# Shaping a nanobody against Lygus hesperus carbonyl reductase

The starting design is a nanobody that rests all three of its CDR loops on carbonyl reductase [NADPH] 1 from Lygus hesperus.

Target sequence: MPGAPEPLELQVVETLKTNYYALKNVCNALFPLLRPHARVVTLSSIAGHLERMVPGEELRKKFADPDLTEEKLDQLMQDFVRDVKDGSYKEKGWPTVPYTAYAVSKVAASALTRIQHQRFLKDPREDIVINHVHPGYVDTDLVGHQGPLTTDQGAEAPVYAALLPANCKSPRGDFIWHTKEIVDWVNGPCPSAW

Starting nanobody: QVQLVESGGGSVQAGGSLRLSCAASGSGFMVIIMGWYRQAPGKQRELVAAIDFSGSTKYADFVKGRFTISRDNAKNTVYLQMNSLKPEDTAVYYCKASIIPLDGGNRLDDYWGQGTQVTVSS

The predicted pose of the binder on its target:
């Protein structure tokens, strides 16, 4: 019987594999090669905004903890998979939107960026800056020109983050909107998708 | 593959109300924006209202508080409550869904419903 929707549990595992674990693996392979003054841009999403997407106050505190480690973040991802499998994820305060897996994966990508920022603050290579960016949504069907952003507009914030001046004090470890503004990832408010 | 099913159109006297529905069905995608557009004969299709996956809304100026867009996340369904209808609201109303595949990109693909006629008589 072709065409059945994928079970949520499988969607969660596949989404985390692509959006979180693969990202972390690339970072771990490439970060040793960075030079002083490197700029790292992680693509997150409006769906990765902590205050907006994670209803559980206790979960939000765990993600926002300045002492959060990769190991604890990995454990949070495993907890999410388990909570989906046993049906308790809504009760535990995980996102309950139809795109739960995507949202959690993007929250995790942003949390990982914050962890990596703290590591770079202690790194002997000076002035390595990492930020997480919501690039906006680009209309790939450009006929009609009625989408939220053009492809050039979707690149503006990532390029801005990649070209920050040497020794900039801000943004560093920050959530950057497609408008180039810094958004408070923990406390919001989260801007709209347009 | 994404399918949009609209309902709720029809005829009403000026001052009346209608409620439009649009359900998105299919798998392998996330719906980022859903919205309603309308097209009267001889005119270009124009935005009426849109809502994103987190509940943020946008309205055309001509709506002026008469219409309310809402979303049922569990059903992937968007609604347009249309109150205080005027003859100039007569048009075919189209549902639009802007989606991304679950590969995590930010590129939108747009899908349109077949349209539902709304007719407001004086």
């Amino acid at each position: 019987m072709p065409g059945a929707p994928e079970p949520l549990e499988l969607q969660v595992v596949e989404t985390l594999k692509t959006n979180y674990y693969a990202l972390k693996n690339v970072c771990n392979a490439l970060f040793p090669l960075l030079r002083p003054h490197a700029r790292v841009v992680t693509l997150s999403s409006i769906a990765g905004h902590l205050e907006r997407m994670v209803p559980g106050e206790e979960l939000r505190k765990k993600f926002a903890d300045p002492d959060l480690t990769e190991e604890k973040l990995d454990q949070l991802m495993q907890d999410f998979v388990r909570d989906v499998k046993d049906g308790s994820y809504k009760e535990k305060g995980w996102p309950t939107v139809p795109y739960t897996a995507y949202a959690v994966s993007k929250v995790a990508a942003s949390a990982l960026t914050r962890i990596q920022h703290q590591r770079f603050l202690k790194d002997p290579r000076e002035d390595i800056v990492i930020n997480h960016v919501h690039p906006g949504y680009v209309d790939t069907d450009l006929v009609g020109h009625q989408g939220p952003l053009t492809t050039d507009q979707g690149a503006e914030a990532p390029v801005y983050a990649a070209l920050l001046p040497a020794n900039c004090k801000s943004p560093r470890g920050d959530f950057i909107w497609h408008t180039k503004e810094i958004v408070d990832w923990v406390n919001g408010p989260c801007p709209s998708a347009w | 593959q994404v399918q949009l099913v609209e309902s709720g159109g029809g005829s009403v006297q000026a001052g009346g109300s209608l409620r439009l529905s649009c359900a998105a069905s299919g798998s392998g995608f996330m719906v980022i924006i859903m919205g309603w557009y309308r097209q009267a004969p001889g005119k270009q299709r124009e935005l009426v209202a849109a809502i994103d996956f987190s509940g943020s809304t946008k309205y055309a100026d001509f709506v002026k508080g008469r219409f309310t867009i809402s979303r049922d996340n569990a059903k992937n369904t968007v609604y347009l409550q249309m109150n205080s209808l005027k003859p100039e609201d007569t048009a075919v109303y189209y549902c639009k869904a802007s989606i991304i595949p679950l590969d995590g990109g930010n590129r939108l693909d747009d899908y349109w419903g077949q349209g539902t006629q709304v007719t407001v008589s004086s």

Every structure and binding change here comes from a computational model judging predicted interfaces, with nothing measured. Numbering is sequential along each chain and follows no antibody scheme.

In CDR1, Met30 lies against target Tyr99 and Tyr102. The binder's Ile33, Ala50, Asp52 and Lys58 gather around target Trp194, while Phe53 of CDR2 covers target Ile46, Ala47 and Met53. In CDR3, Asn106 and Leu108 follow the target loop around Tyr137. Each round tests replacements in the reference, the best design so far.

## CDR2 beside the target's C-terminus

Round 1. Ser56Met, placed in the reference, leaves predicted binding about where it was. The serine only grazes target Arg52, Ser192 and Trp194. Methionine settles against Arg52 and Ser192, but the binder's Asp52 loses its packing with target Trp194, which may cancel any benefit. Serine stays.

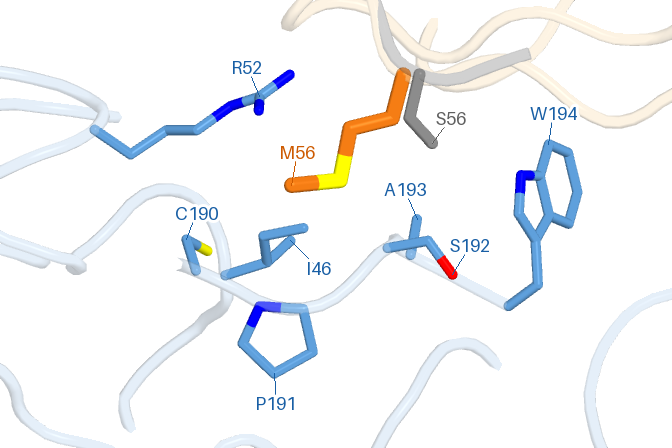
Ser56Met near target Arg52, Ser192 and Trp194, with the old side chain gray, the new one orange and target residues blue. Only one of the repeated predictions is pictured each time, with dashes for its possible hydrogen bonds; the text goes by what most predictions agree on, which may be fewer bonds.

Round 2. With Ser56Ala in place, the modelled binder appears to roughly match the reference. Alanine rests against target Ser192. Neither a long nor a short nonpolar side chain improves on serine, suggesting that packing here matters little, and the reference stands.

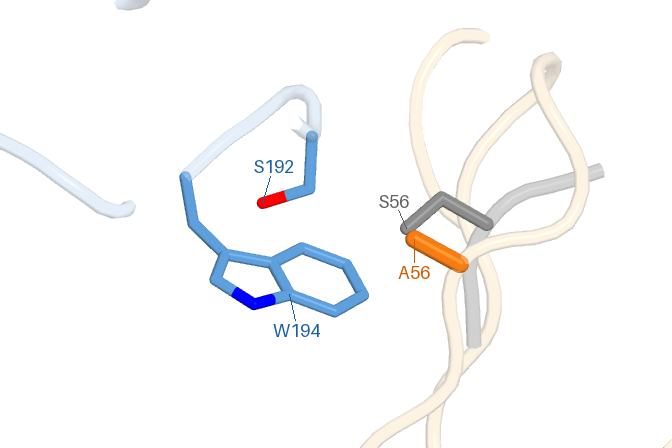
Ser56Ala beside target Ser192 and Trp194.

Round 3. The Asp52Phe variant is compared with the reference, and its predicted binding is judged far worse. Aspartate hydrogen-bonds to the backbone of target Ala193 and fits against Trp194. A phenyl ring cannot make that bond and may be too bulky, but the variant yields no reliable pose in which to check. Aspartate is retained.

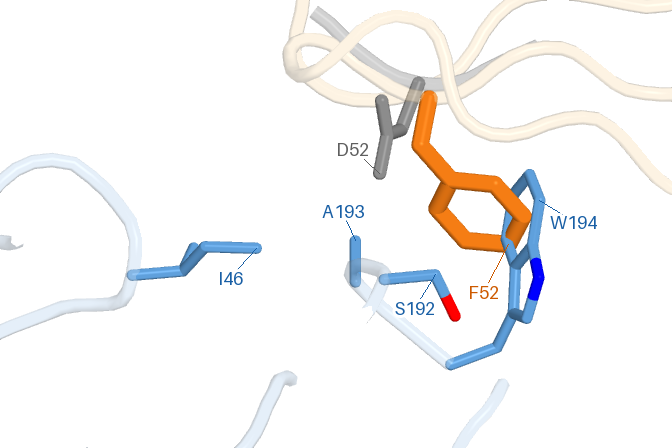
Asp52Phe laid onto the earlier design's pose, with target Ile46, Ser192, Ala193 and Trp194.

## CDR1 and CDR3 around the target's tyrosines

Round 4. Together, Ile100Leu and Asp109Tyr strengthen predicted binding. Isoleucine contacts target Tyr102, whereas leucine meets Tyr137. Asp109 has no stable partner, while the new tyrosine lies against target Thr140. The pose shifts, and the binder's Ser56 gains a hydrogen bond to target Trp194. Better overall seating may explain the gain, though this round cannot separate the replacements. Both enter the reference.

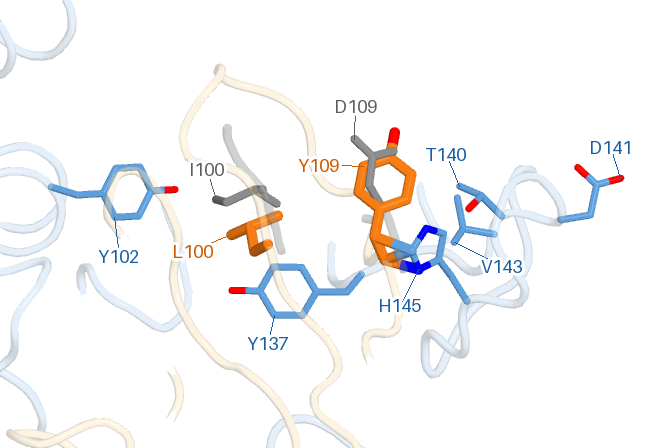
Ile100Leu and Asp109Tyr with target Tyr102, Tyr137 and Thr140.

Round 5. The Val31Pro variant, set against the reference, is predicted to be a far stronger binder. Valine makes no lasting contact, and proline only brushes target Tyr99, although the binder's framework Asn76 now meets target Pro98. These contacts hardly explain so large a gain. Proline restricts the backbone and may hold CDR1 in a shape that suits the target. It is carried forward.

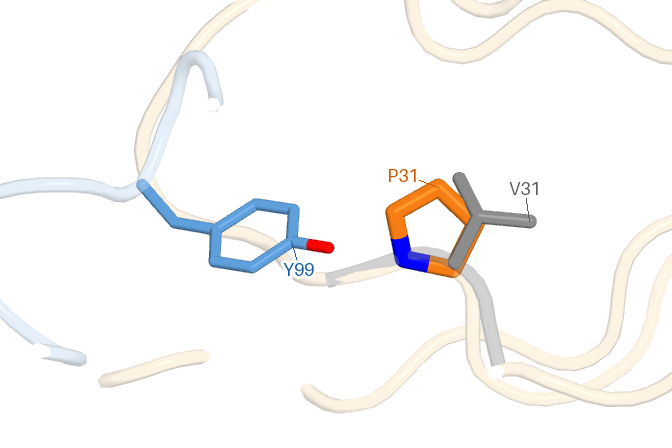
Val31Pro beside target Tyr99.

Round 6. Arg107Lys, introduced into the reference, leaves computed binding essentially unchanged. Arginine skims target Val138 and Thr151. Lysine lies more closely against Val138 and Thr140, and the binder's Leu108 adds a main-chain hydrogen bond with target Thr140. The added contacts bring no evident advantage, so either long, positive side chain seems acceptable. Arginine stays.

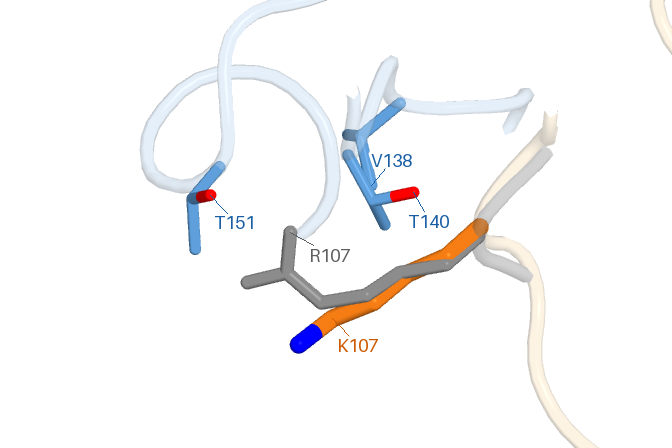
Arg107Lys with target Val138, Thr140 and Thr151.

Round 7. With Leu100Ser and Leu102Phe in place, the binder is predicted to underperform the reference. Serine still touches target Tyr137, and phenylalanine keeps leucine's contact with target Tyr102 while adding Tyr99. Serine may offer too little nonpolar surface to the aromatic ring, or the rigid phenylalanine may fit less comfortably. Neither is tested alone, and both leucines remain.

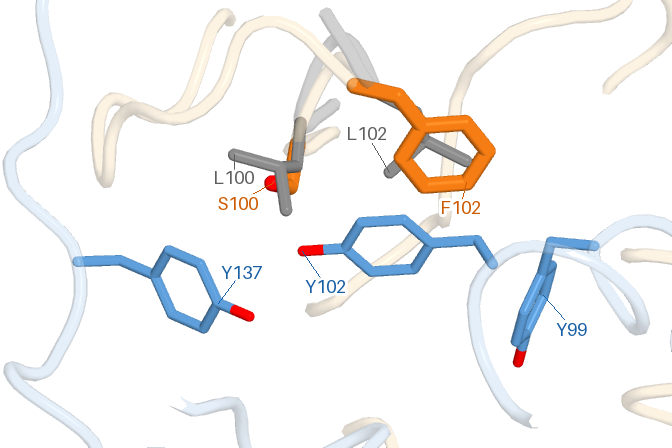
Leu100Ser and Leu102Phe among target Tyr99, Tyr102 and Tyr137.

Round 8. Asp110Asn is weighed against the reference, and its computed binding is judged about equivalent. The aspartate sits near target Asp139 and Asp141, where like charges should repel. Neutral asparagine hydrogen-bonds to both, yet brings no clear gain, perhaps because water competes for these polar groups. The replacement is not kept.

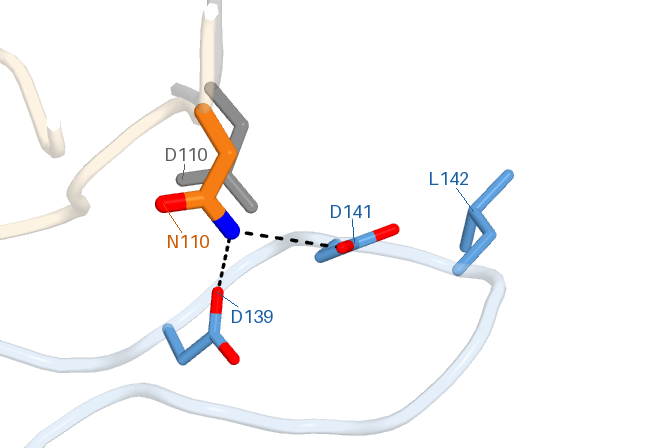
Asp110Asn near target Asp139, Asp141 and Leu142.

Round 9. Met30Trp greatly weakens predicted binding. In the reference, methionine nestles against target Ala47 and Tyr99. Tryptophan also reaches Ile46 and Tyr102 and hydrogen-bonds to Tyr99. Its neighbors rearrange, however: binder Phe53 leaves target Met53 and Tyr99 and meets Ala193, while binder Asp52 loses target Ser192. The large indole plausibly gains its contacts at the expense of CDR2. Methionine is retained.

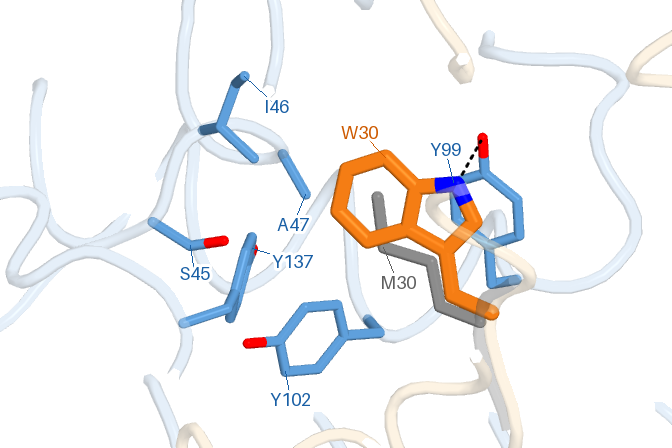
Met30Trp with target Ile46, Ala47, Tyr99 and Tyr102.

## The surface around target Trp194 and Ile46

Round 10. Ser56Asp, placed in the reference, makes little difference to predicted binding. Serine by now both touches and hydrogen-bonds to target Trp194. Aspartate preserves these interactions and adds contact with Ser192, so it seems to do much the same job despite its charge. The reference is unchanged.

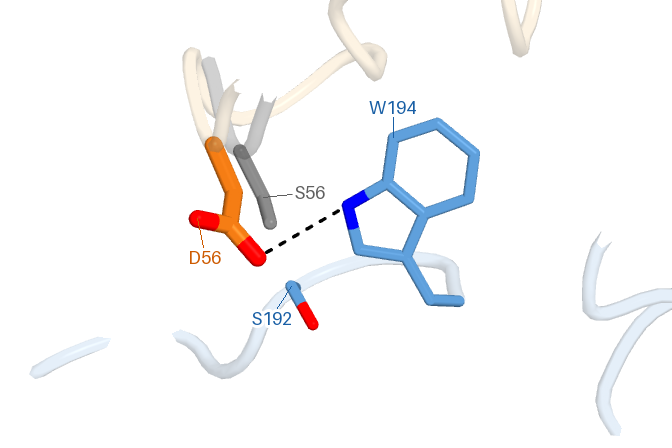
Ser56Asp beside target Ser192 and Trp194.

Round 11. With Ile33Met and Lys58His in place, the modelled binder falls far short of the reference. Both positions still touch target Trp194, but position 33 loses target Leu142 and the nanobody adopts a different pose. Branched isoleucine and the long lysine chain may cradle the indole in a way this pair cannot reproduce. The loss cannot be assigned to either replacement, and both are dropped.

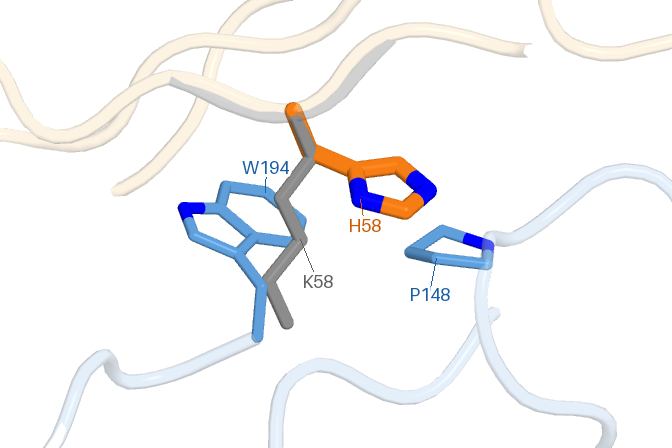
Lys58His near target Pro148 and Trp194, with the old binder laid onto the new pose.

Round 12. The Ser54Pro variant is assessed against the reference, and its predicted binding is judged better. Serine makes only glancing contact with target Arg52 and the stretch from Cys190 to Ala193. Proline sets its nonpolar ring against target Ile46, a good chemical match, and may also steady CDR2. Elsewhere, binder Tyr109 regains contact with target Thr140, while binder Asn106 loses its packing against target Tyr137. Pro54 joins the reference.

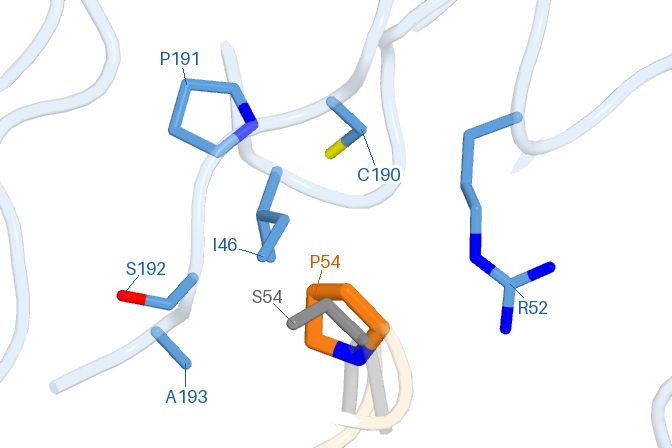
Ser54Pro with target Ile46, Arg52 and Cys190 through Ala193.

Round 13. The predicted effect of Asp52Trp is to weaken binding severely. Aspartate tucks against target Ser192, Ala193 and Trp194, hydrogen-bonding to the Ala193 backbone and to Trp194. Tryptophan touches target Gly147 and Trp194 but makes neither bond. The binder's Pro31 and Pro54 also part from target Tyr99 and Ile46, respectively, and its Phe53 loses a backbone hydrogen bond to target Arg52. As with phenylalanine, the likely problem is a bulky ring in a small polar site. Aspartate stays.

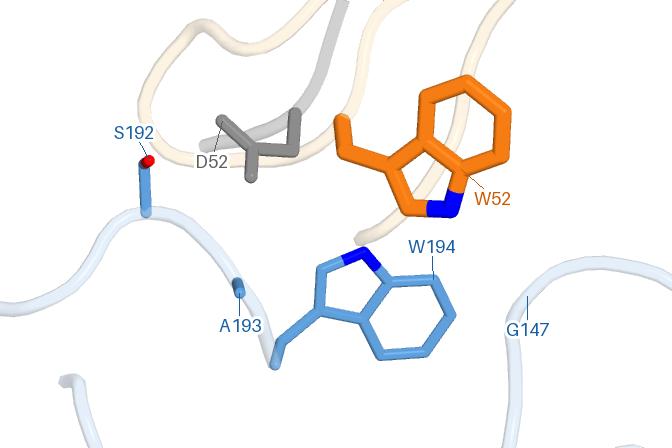
Asp52Trp with target Gly147, Ser192, Ala193 and Trp194.

## CDR3 along the target's Tyr137 loop

Round 14. The variant carrying Leu108Ser and Asp110Ser is a weaker predicted binder than the reference. Ser108 keeps the main-chain hydrogen bond with target Val138 but gives up leucine's contact with Tyr137. Ser110 escapes the repulsion from target Asp139 and touches Asp141. Since removing that charge makes little difference in round 8, lost leucine packing is a plausible cause, though it is not isolated. Neither serine is kept.

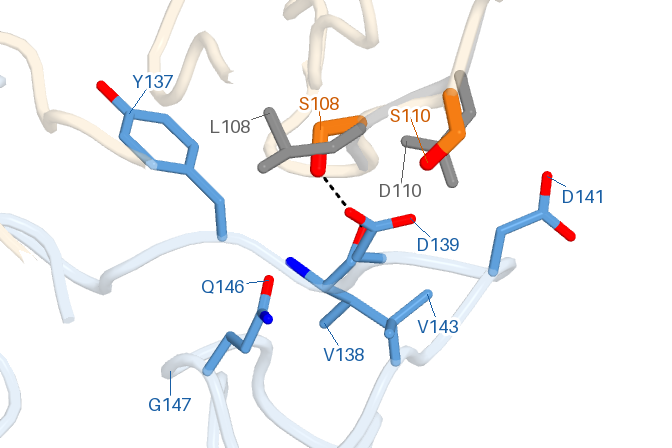
Leu108Ser and Asp110Ser along target Tyr137, Val138, Asp139 and Asp141.

Round 15. Tyr109Asp, placed in the reference, leaves expected binding about level. Tyrosine leans on target Thr140, which the restored aspartate scarcely reaches, and binder Asn106 recovers its contact with target Tyr137. The tyrosine thus seems dispensable. This points to Leu100 as the more useful half of round 4, although the surrounding design has since changed. The reference keeps Tyr109.

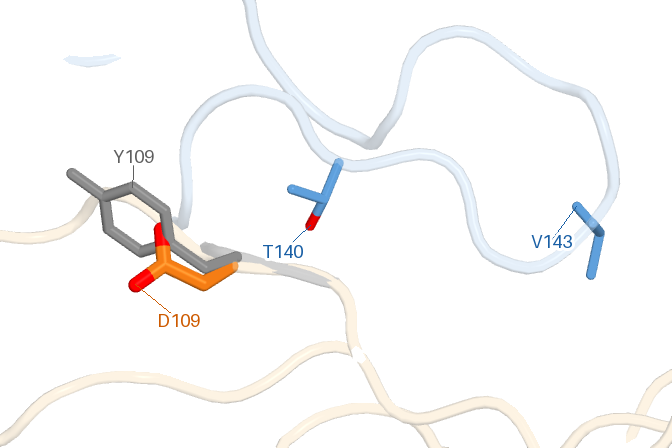
Tyr109Asp beside target Thr140 and Val143.

Round 16. With Leu108Gly and Asp110Glu in place, the binder is predicted to trail the reference by a wide margin. No dependable pose emerges, so only the old contacts can guide an explanation. Glycine removes the side chain that covers target Tyr137 and may loosen the backbone bonded to Val138, while glutamate retains a charge that could repel target Asp139. Both are discarded.

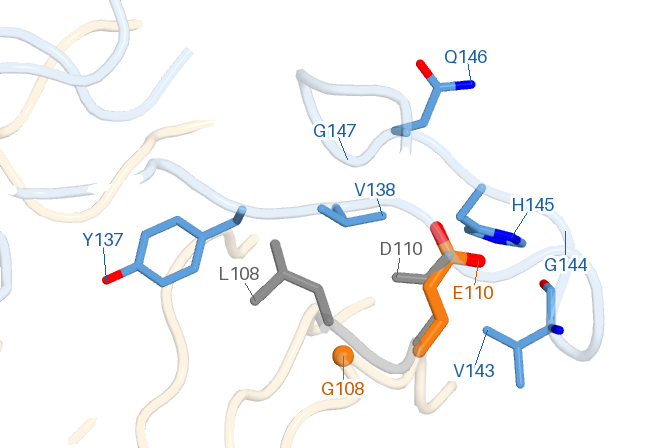
Leu108Gly and Asp110Glu laid onto the earlier design's pose, with target Tyr137, Val138 and Val143 through Gly147.

## The interface as a whole

The best design is the one from round 12, carrying Val31Pro, Ser54Pro, Ile100Leu and Asp109Tyr. Its predicted binding is far better than that of the starting design, and its interface is modelled with confidence.

Final nanobody: QVQLVESGGGSVQAGGSLRLSCAASGSGFMPIIMGWYRQAPGKQRELVAAIDFPGSTKYADFVKGRFTISRDNAKNTVYLQMNSLKPEDTAVYYCKASILPLDGGNRLYDYWGQGTQVTVSS

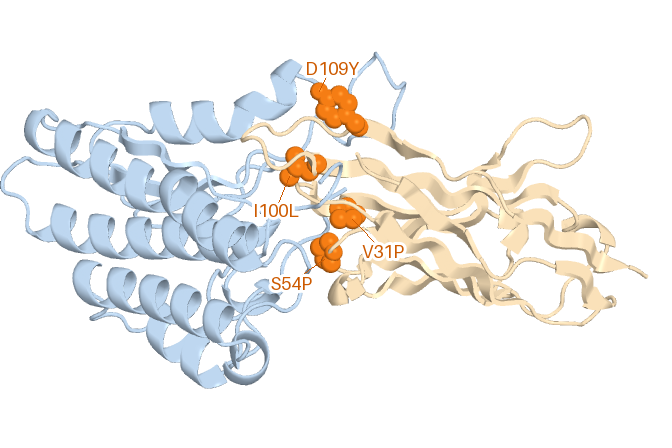
The final complex, with the target pale blue, the binder pale orange and side chains that differ from the start as orange spheres.

At the target's C-terminus, the predictions favor a small hydrogen-bonding side chain at binder position 52, where aspartate engages target Ala193 and Trp194, with the binder's Ile33 and Lys58 kept alongside. Around target Ile46 and Tyr99, they favor a binder with flexible Met30, an undisturbed Phe53 and prolines at 31 and 54. Against target Tyr102 and Tyr137, they favor leucines at binder positions 100, 102 and 108, with CDR3 keeping its backbone hydrogen bonds to target Val138.

Binder positions 56, 107, 109 and 110 tolerate the single replacements tried, and extra contacts there bring no clear predicted gain. The models argue against aromatic bulk at 52, tryptophan at 30, the Met33 and His58 combination, and the paired replacements that trade a leucine facing target Tyr137 for serine or glycine.